Nanobody replacements against a putative acetyltransferase

The target was a putative acetyltransferase from Hydrogenoanaerobacterium, possibly just one domain of the protein. Its site took in a stretch of helix, several strands and the adjoining loops, with both nonpolar and acidic side chains. All structures and outcomes here came from computation, and no binding was tested in the laboratory.

Target sequence: MIRKISMLDIPRVMDIWLNATIQGHPFIPEDYWYNNYDTVKNVWIPSSDTYVDEREGKVLGFVSVLDNTLIGALFVDFEQQGIGIGTALINYIKNLYSPLTLEVYKENRNAVRFYRSCGFVIADEKKAEDNDHILYVMAWTKE

Starting nanobody: DVQLQASGGGSVQAGGSLRLSCVASQNTSTFKVIGWYRQVPGSQRERVALIVLSVIFYAGSVEGRFTISRDNAKNSIYLQMNNLKPEDSAVYYCRATSFPAYWGQGTQVTVSS

Modelled complex:
Amino acid sequence: MIRKISMLDIPRVMDIWLNATIQGHPFIPEDYWYNNYDTVKNVWIPSSDTYVDEREGKVLGFVSVLDNTLIGALFVDFEQQGIGIGTALINYIKNLYSPLTLEVYKENRNAVRFYRSCGFVIADEKKAEDNDHILYVMAWTKE
Amino acid sequence: DVQLQASGGGSVQAGGSLRLSCVASQNTSTFKVIGWYRQVPGSQRERVALIVLSVIFYAGSVEGRFTISRDNAKNSIYLQMNNLKPEDSAVYYCRATSFPAYWGQGTQVTVSS
């Protein structure tokens, strides 16, 4: 069941974020993500519309949307990947928002392939502000 | 705390043009989402045009007639409105987001037939 985040979900959402973002970004030092943990928890999550996929009492993934159009985060519990949780979350927010846009590191090849499979297209690429890695800007519009 | 100052509204005959400006008190290059919205009294604000990261989107009703742009050297966001119609009459608001979102105070556009 996909539902809006509650305060009780935040510790689990933060665990999913930290573990999944490190795994998806082996080209970035882990300390970068640890150093951003408090900002994600205390600034980014509260500033967004966040939805969780809860199954059998356990949150398995989440998606955060900023300003009704910018996907700030989409992460799935690494042990639950490959069972359609990411697709369910994307389809849920596609029914709520259009257009949808995001940044994803070019080197995060699994995430790029996932977003392409969900109908997103690469609209631009740019160098990240915090490092020399390349970001794709990907976009989707409801027809 | 960012302040957005919208201007450029006015009265114009149908078929005419106006250019709206929105000047930010801080560097606009840090804004992830920039947009123009409009509101007719008694209605919700509707999105007119967006720049999200680097991708531009328009409402179907204005596509081909309106152009959103930004000039970071002037900390400014623009809406060029061509071939104006009476149904474009509204208060126009700029909005910019870098956490949190900021709104301009609005500028009235009135299009007479």

Numbering is sequential along each chain and follows no antibody scheme. Every replacement was in the nanobody, and each candidate was compared with its parent sequence, the best design up to then.

The first candidate carried F99H in CDR3, where the phenylalanine lay against target S47 and L66. It was predicted to bind more tightly and became the parent sequence. The histidine kept the L66 contact, reached target V43 and W44, and hydrogen bonded to target S47. A flat ring with polar nitrogens can serve a mixed surface like this, and the broader contact with the helix may explain the gain.

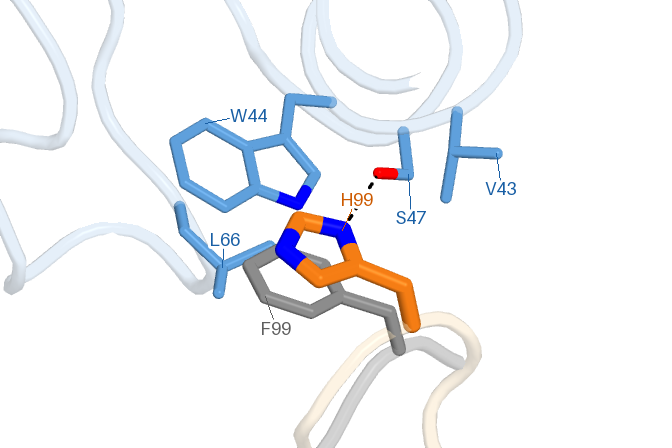
F99H beside target V43, W44, S47 and L66, with the old side chain gray, the new one orange and target residues blue. The close-ups each come from a single predicted structure, whose polar contacts are dashed; the text follows the consensus of the predictions, so the two can differ.

Next came V55M and F57L in CDR2. V55 had touched target A123, and F57 had rested on target P99. The pair was expected to reduce affinity sharply and was dropped. No reliable binding arrangement emerged, so the cause was uncertain. Methionine may have been too long, or leucine a poor substitute for an aromatic face against proline.

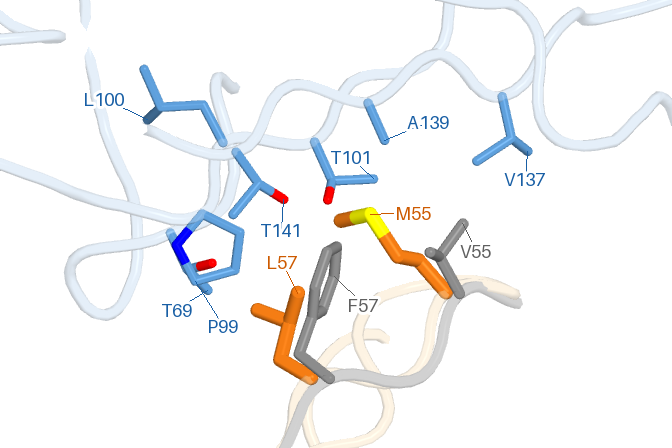
V55M and F57L laid onto the parent's pose, near target P99, T101, V137 and A139.

T97Y replaced a CDR3 threonine that contacted target L66 and D67 and hydrogen bonded to the latter. It was predicted to be harmless but no improvement, so T97 stayed. Tyrosine touched only D67, without the bond. Elsewhere, nanobody L50 gained contact with target P99 while nanobody H99 lost target V43. The threonine's hydrogen bond was apparently dispensable here.

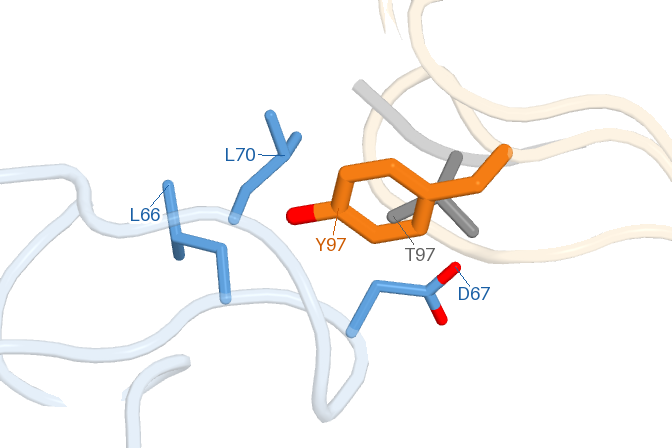
T97Y near target L66, D67 and L70.

Another candidate combined T97I at that position with S54D, replacing a CDR2 serine hydrogen bonded to target D124. The modelled interface deteriorated badly, and the parent sequence was kept. The nanobody shifted, I97 touched D67 without bonding, and D54 sat close to D124. Repulsion between those carboxylates was the likelier culprit, since tyrosine had shed the bond at 97 harmlessly, though neither replacement was tested alone.

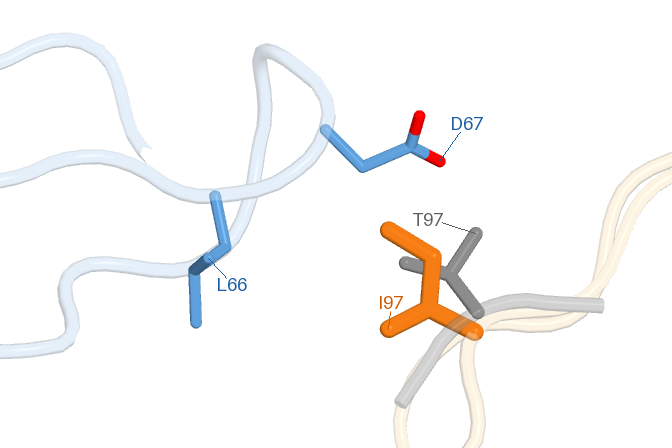
T97I near target L66 and D67.

I34L in CDR1 and A101G in CDR3 changed residues with no consistent contact with the target. Together they were predicted to stabilize the complex, and both were carried forward. Neither new residue engaged the target, but nanobody R95 now nestled against target D67, its salt bridge partner. An indirect adjustment of the loops was possible, but the contacts did not reveal which replacement helped.

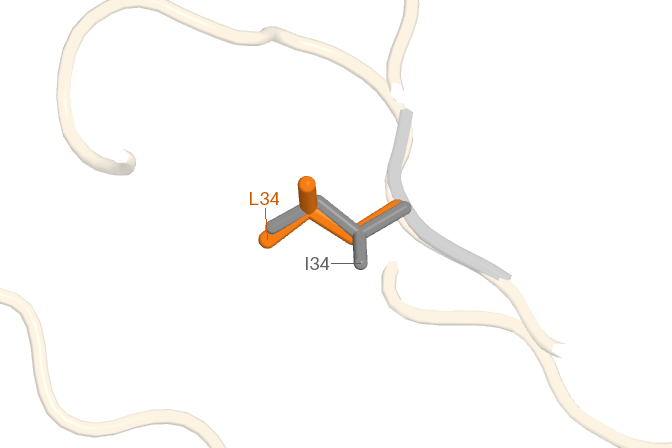
I34L, with no target residue near enough to draw.

L50G and F57Q followed in CDR2, where L50 leaned on target T69 and F57 on target P99. This candidate was predicted to bind far more weakly and was discarded. Q57 kept the proline contact and hydrogen bonded to target T69 and T101, but G50 lost touch with the target. The bonds from nanobody framework residue R47 to the target S98 backbone and from nanobody H99 to target S47 also vanished. The new polar contacts apparently could not repay those losses and the missing nonpolar bulk.

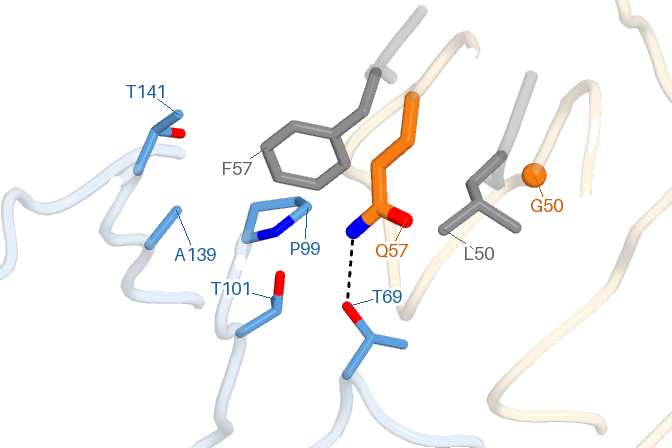
F57Q and L50G near target T69, P99 and T101.

V52L was then paired with F57L. In CDR2, V52 sat among target T69, L70 and T101, while F57 covered target P99. A large loss of affinity was expected, and neither was kept. The nanobody could not be placed with confidence. Both replacements preserved hydrophobicity, which suggested a problem of shape at one position or both.

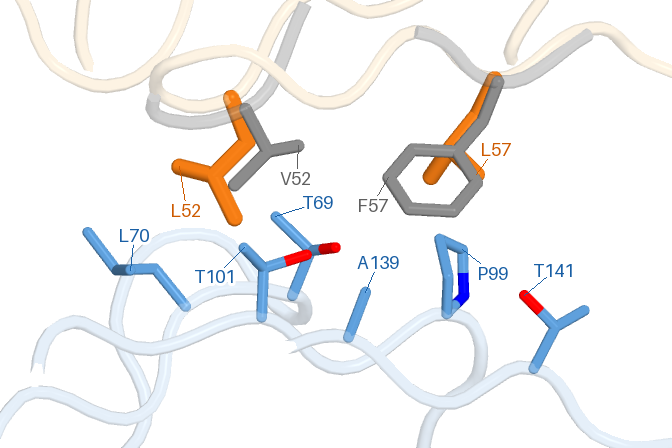
V52L and F57L laid onto the parent's pose, near target T69, L70, P99 and T101.

V52L also appeared with L53A, which shortened the neighboring leucine that spanned target L70, L102, E103 and V137. The combination was predicted to be very harmful and was set aside. Again there was no dependable pose. Alanine would cover much less of that strand surface, but the replacement at 52 could equally have been responsible.

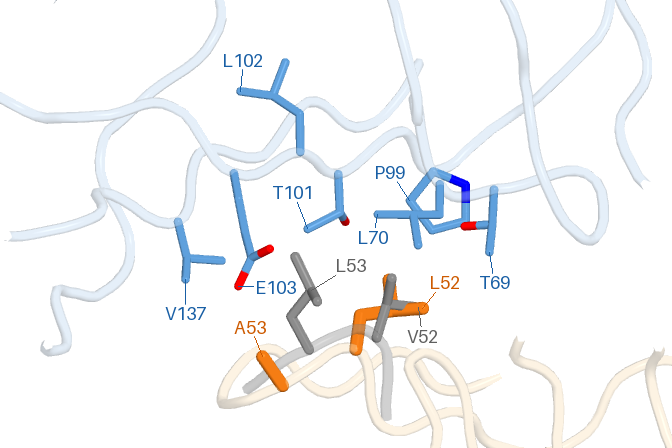
L53A and V52L laid onto the parent's pose, near target L70, T101, L102, E103 and V137.

The next candidate had V33T and L50V. V33, in CDR1, contacted target D67, T69 and L70, and L50 contacted T69. The complex was predicted to be strongly destabilized, so the parent sequence stood. T33 hydrogen bonded to D67 but gave up the valine's packing, and the shorter V50 no longer held T69. As with L50G and F57Q, exchanging nonpolar contact for hydrogen bonding seemed a poor trade.

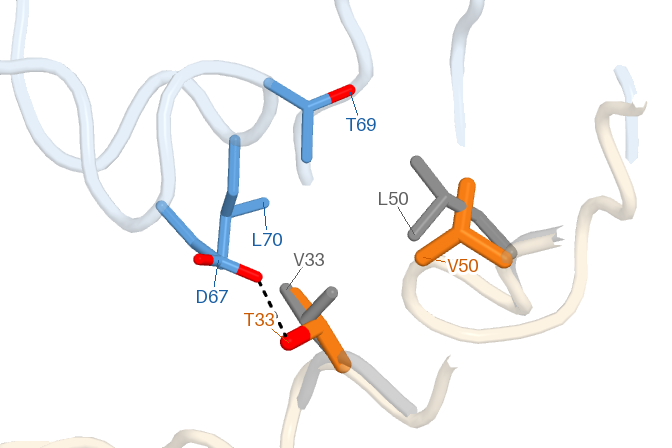
V33T and L50V near target D67, T69 and L70.

S54R and T97H replaced the nanobody's hydrogen bond partners for target D124 and D67, respectively. Predicted binding became much weaker, and the pair was rejected. With no trustworthy pose, there were no new contacts to read. Arginine complements aspartate in charge but may have been too long for the serine's place, and the histidine's share was unknown.

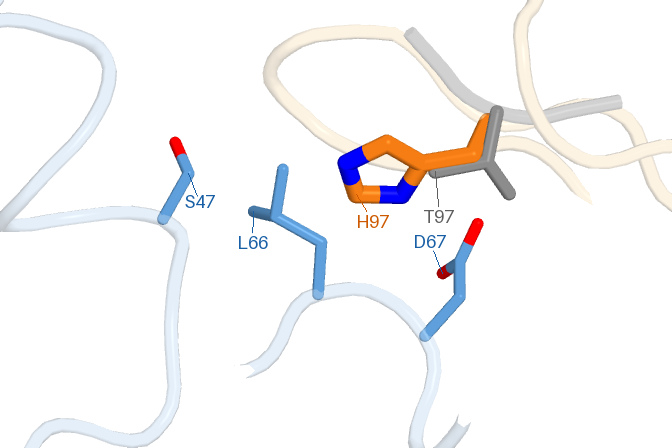
T97H near target S47, L66 and D67.

L50F and L53M altered the CDR2 leucines lying against target T69 and against target L70, L102, E103 and V137, respectively. The modelled interface deteriorated greatly, and both leucines stayed. F50 added target P99, while M53 picked up target T101 but lost V137. Nanobody V33 also lost target L70, and nanobody R95 no longer lay snugly against target D67. The new shapes may have disturbed the fit of neighboring loops.

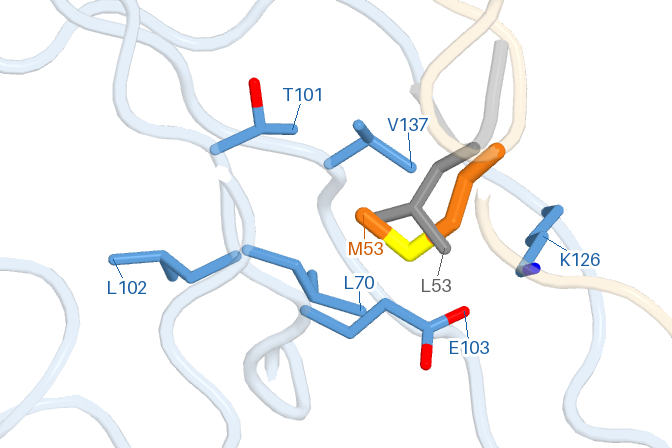
L53M near target L70, T101, L102, E103 and V137.

V52L was then tried alone, at the valine enclosed by target T69, L70 and T101. It was expected to reduce affinity severely and was not adopted. No convincing pose was found, suggesting that this spot suited a compact, beta-branched side chain and could not take a longer one. This replacement could by itself account for both earlier candidates that contained it, so they said little about F57L or L53A.

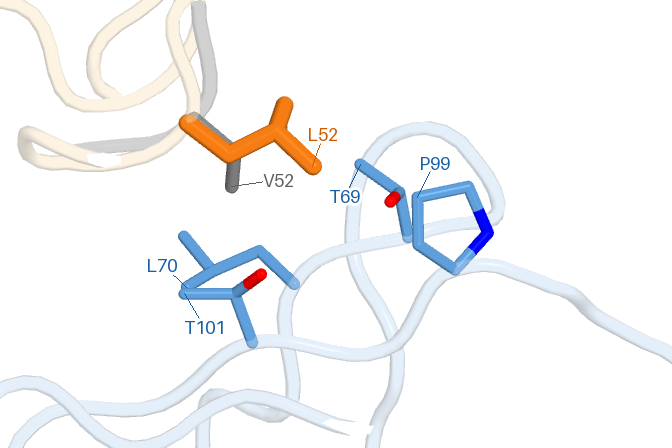
V52L near target T69, L70, P99 and T101.

V55D came with R95H. V55 touched target A123, and R95 in CDR3 formed the salt bridge with target D67. The candidate was predicted to bind much more weakly and went no further. Its placement was unresolved, but either change offered a plausible reason: aspartate put a charge at a nonpolar contact, and histidine is shorter than arginine and mostly uncharged.

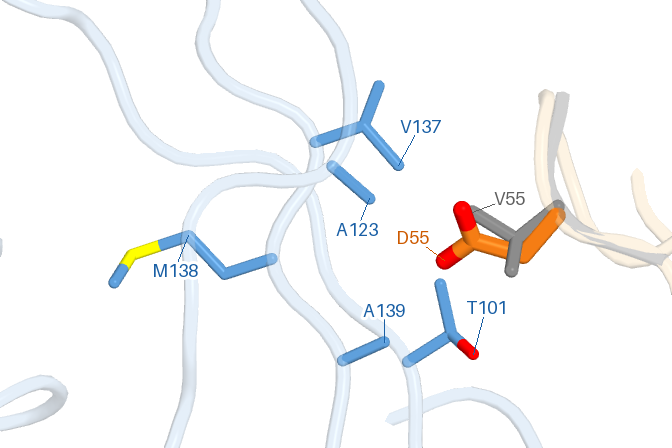
V55D laid onto the parent's pose, near target T101, A123, V137 and A139.

T30I changed a CDR1 residue that had no lasting contact with the target. Predicted affinity was essentially unchanged, and T30 was retained. Isoleucine did not engage the target either, so its extra hydrophobic surface presumably had nothing to cover.

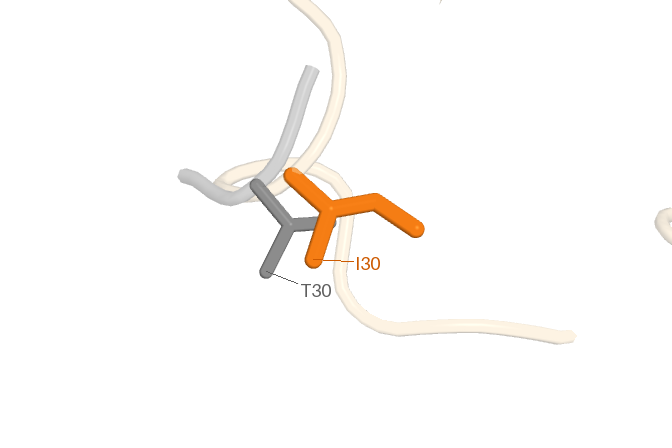
T30I, with no target residue within drawing range.

L53Q and H99Q put glutamine at two separate patches. L53 lay across target L70, L102, E103 and V137, while H99 met target V43, W44, S47 and L66 and bonded to S47. They were predicted to destabilize the complex markedly and were dropped. Q53 hydrogen bonded to E103 and touched target L70 and T101, but lost L102 and V137. Q99 kept only W44. Flexible amides probably covered these surfaces less well than a leucine and a ring, though the loss could not be divided between them.

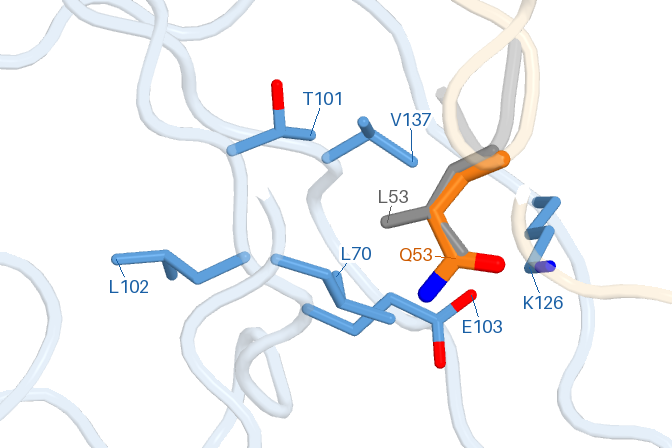
L53Q near target L70, T101, L102, E103 and V137.

V33I enlarged the valine beside target D67, T69 and L70, while H99F restored the original ring at the target helix. The modelled interface was about as good as before, leaving the parent sequence in place. I33 added target L66, and F99 kept the histidine's packing partners without the bond to target S47. Either a gain offset a loss, or neither mattered much in this background.

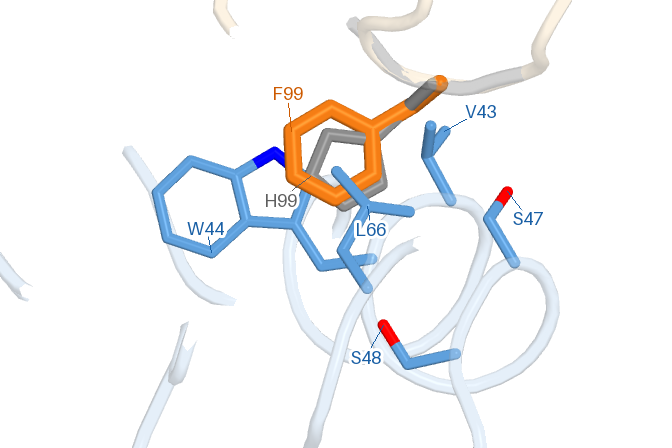
H99F near target V43, W44, S47 and L66.

V33I was also combined with P100I, at a CDR3 proline that made no regular contact with the target. This pair was expected to enhance affinity and became the parent sequence. I33 again reached target L66, while I100 stayed clear of the target. Nanobody H99 lost L66 and now bonded to target S47 through a backbone hydrogen bond in place of the earlier one. Fuller packing at 33 or a CDR3 freed from proline's constraint could have helped, but neither was isolated.

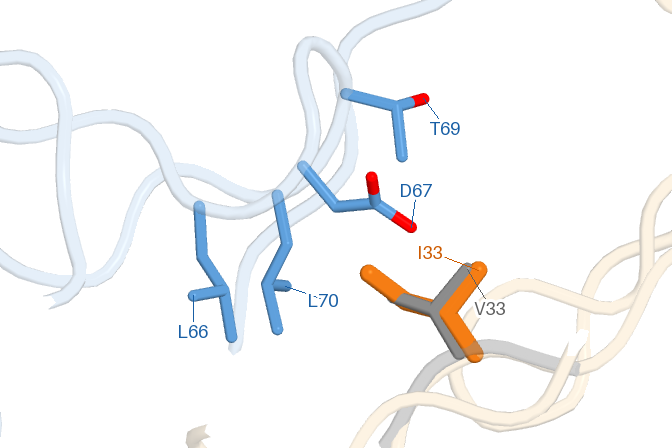
V33I near target L66, D67, T69 and L70.

S98A and H99F changed adjacent CDR3 residues. Nanobody S98 only grazed target W44 and L66, and H99 lay against target V43 and W44 with its backbone bond to target S47. The pair was predicted to be neutral and was not carried forward. A98 brushed L66, F99 kept V43 and W44 without the bond, and nanobody L50 gained target P99. Either ring seemed able to cover the helix in this setting.

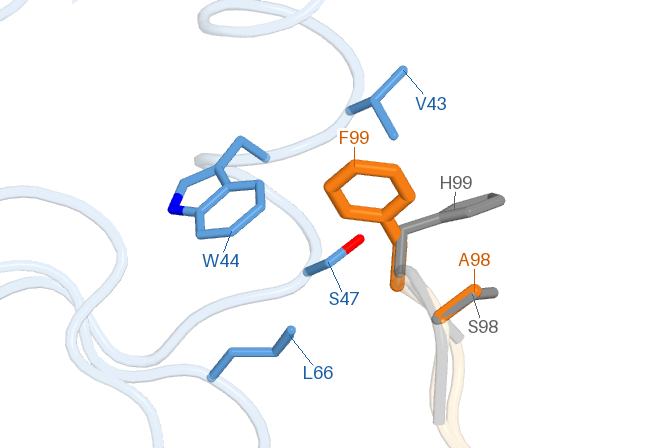
H99F and S98A near target V43, W44, S47 and L66.

The best design overall therefore carried V33I, I34L, F99H, P100I and A101G. It was predicted to bind far more tightly than the starting nanobody, with a confidently modelled interface.

Final nanobody: DVQLQASGGGSVQAGGSLRLSCVASQNTSTFKILGWYRQVPGSQRERVALIVLSVIFYAGSVEGRFTISRDNAKNSIYLQMNNLKPEDSAVYYCRATSHIGYWGQGTQVTVSS

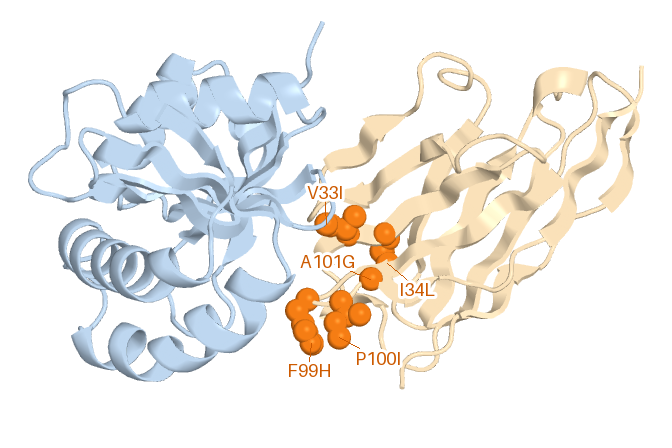
The final complex, with the target pale blue, the nanobody pale orange and side chains that differ from the start as orange spheres.

For this target, the predictions favored a closely fitted, largely nonpolar CDR2. The clearest preference was valine over leucine at nanobody position 52, against target T69, L70 and T101. With evidence only from paired replacements, they also favored keeping L50 against target T69, L53 across target L70, E103 and V137, V55 at target A123, and F57 on target P99. The polar contacts in the best design were nanobody S54 with target D124, R95 and T97 with target D67, and R47 with the target S98 backbone, although position 97 tolerated tyrosine.

Elsewhere, the predictions favored a branched nonpolar residue at nanobody 33, against target L66, D67, T69 and L70, and a ring at nanobody 99, against target V43 and W44. Histidine led there at first, while phenylalanine matched it in later combinations. Positions without direct contact, such as 34 and 101 together, could also help. The things to avoid were a longer side chain at 52 and, less certainly, a negative charge facing target D124, removal of the arginine facing target D67, and trading nonpolar packing for new hydrogen bonds.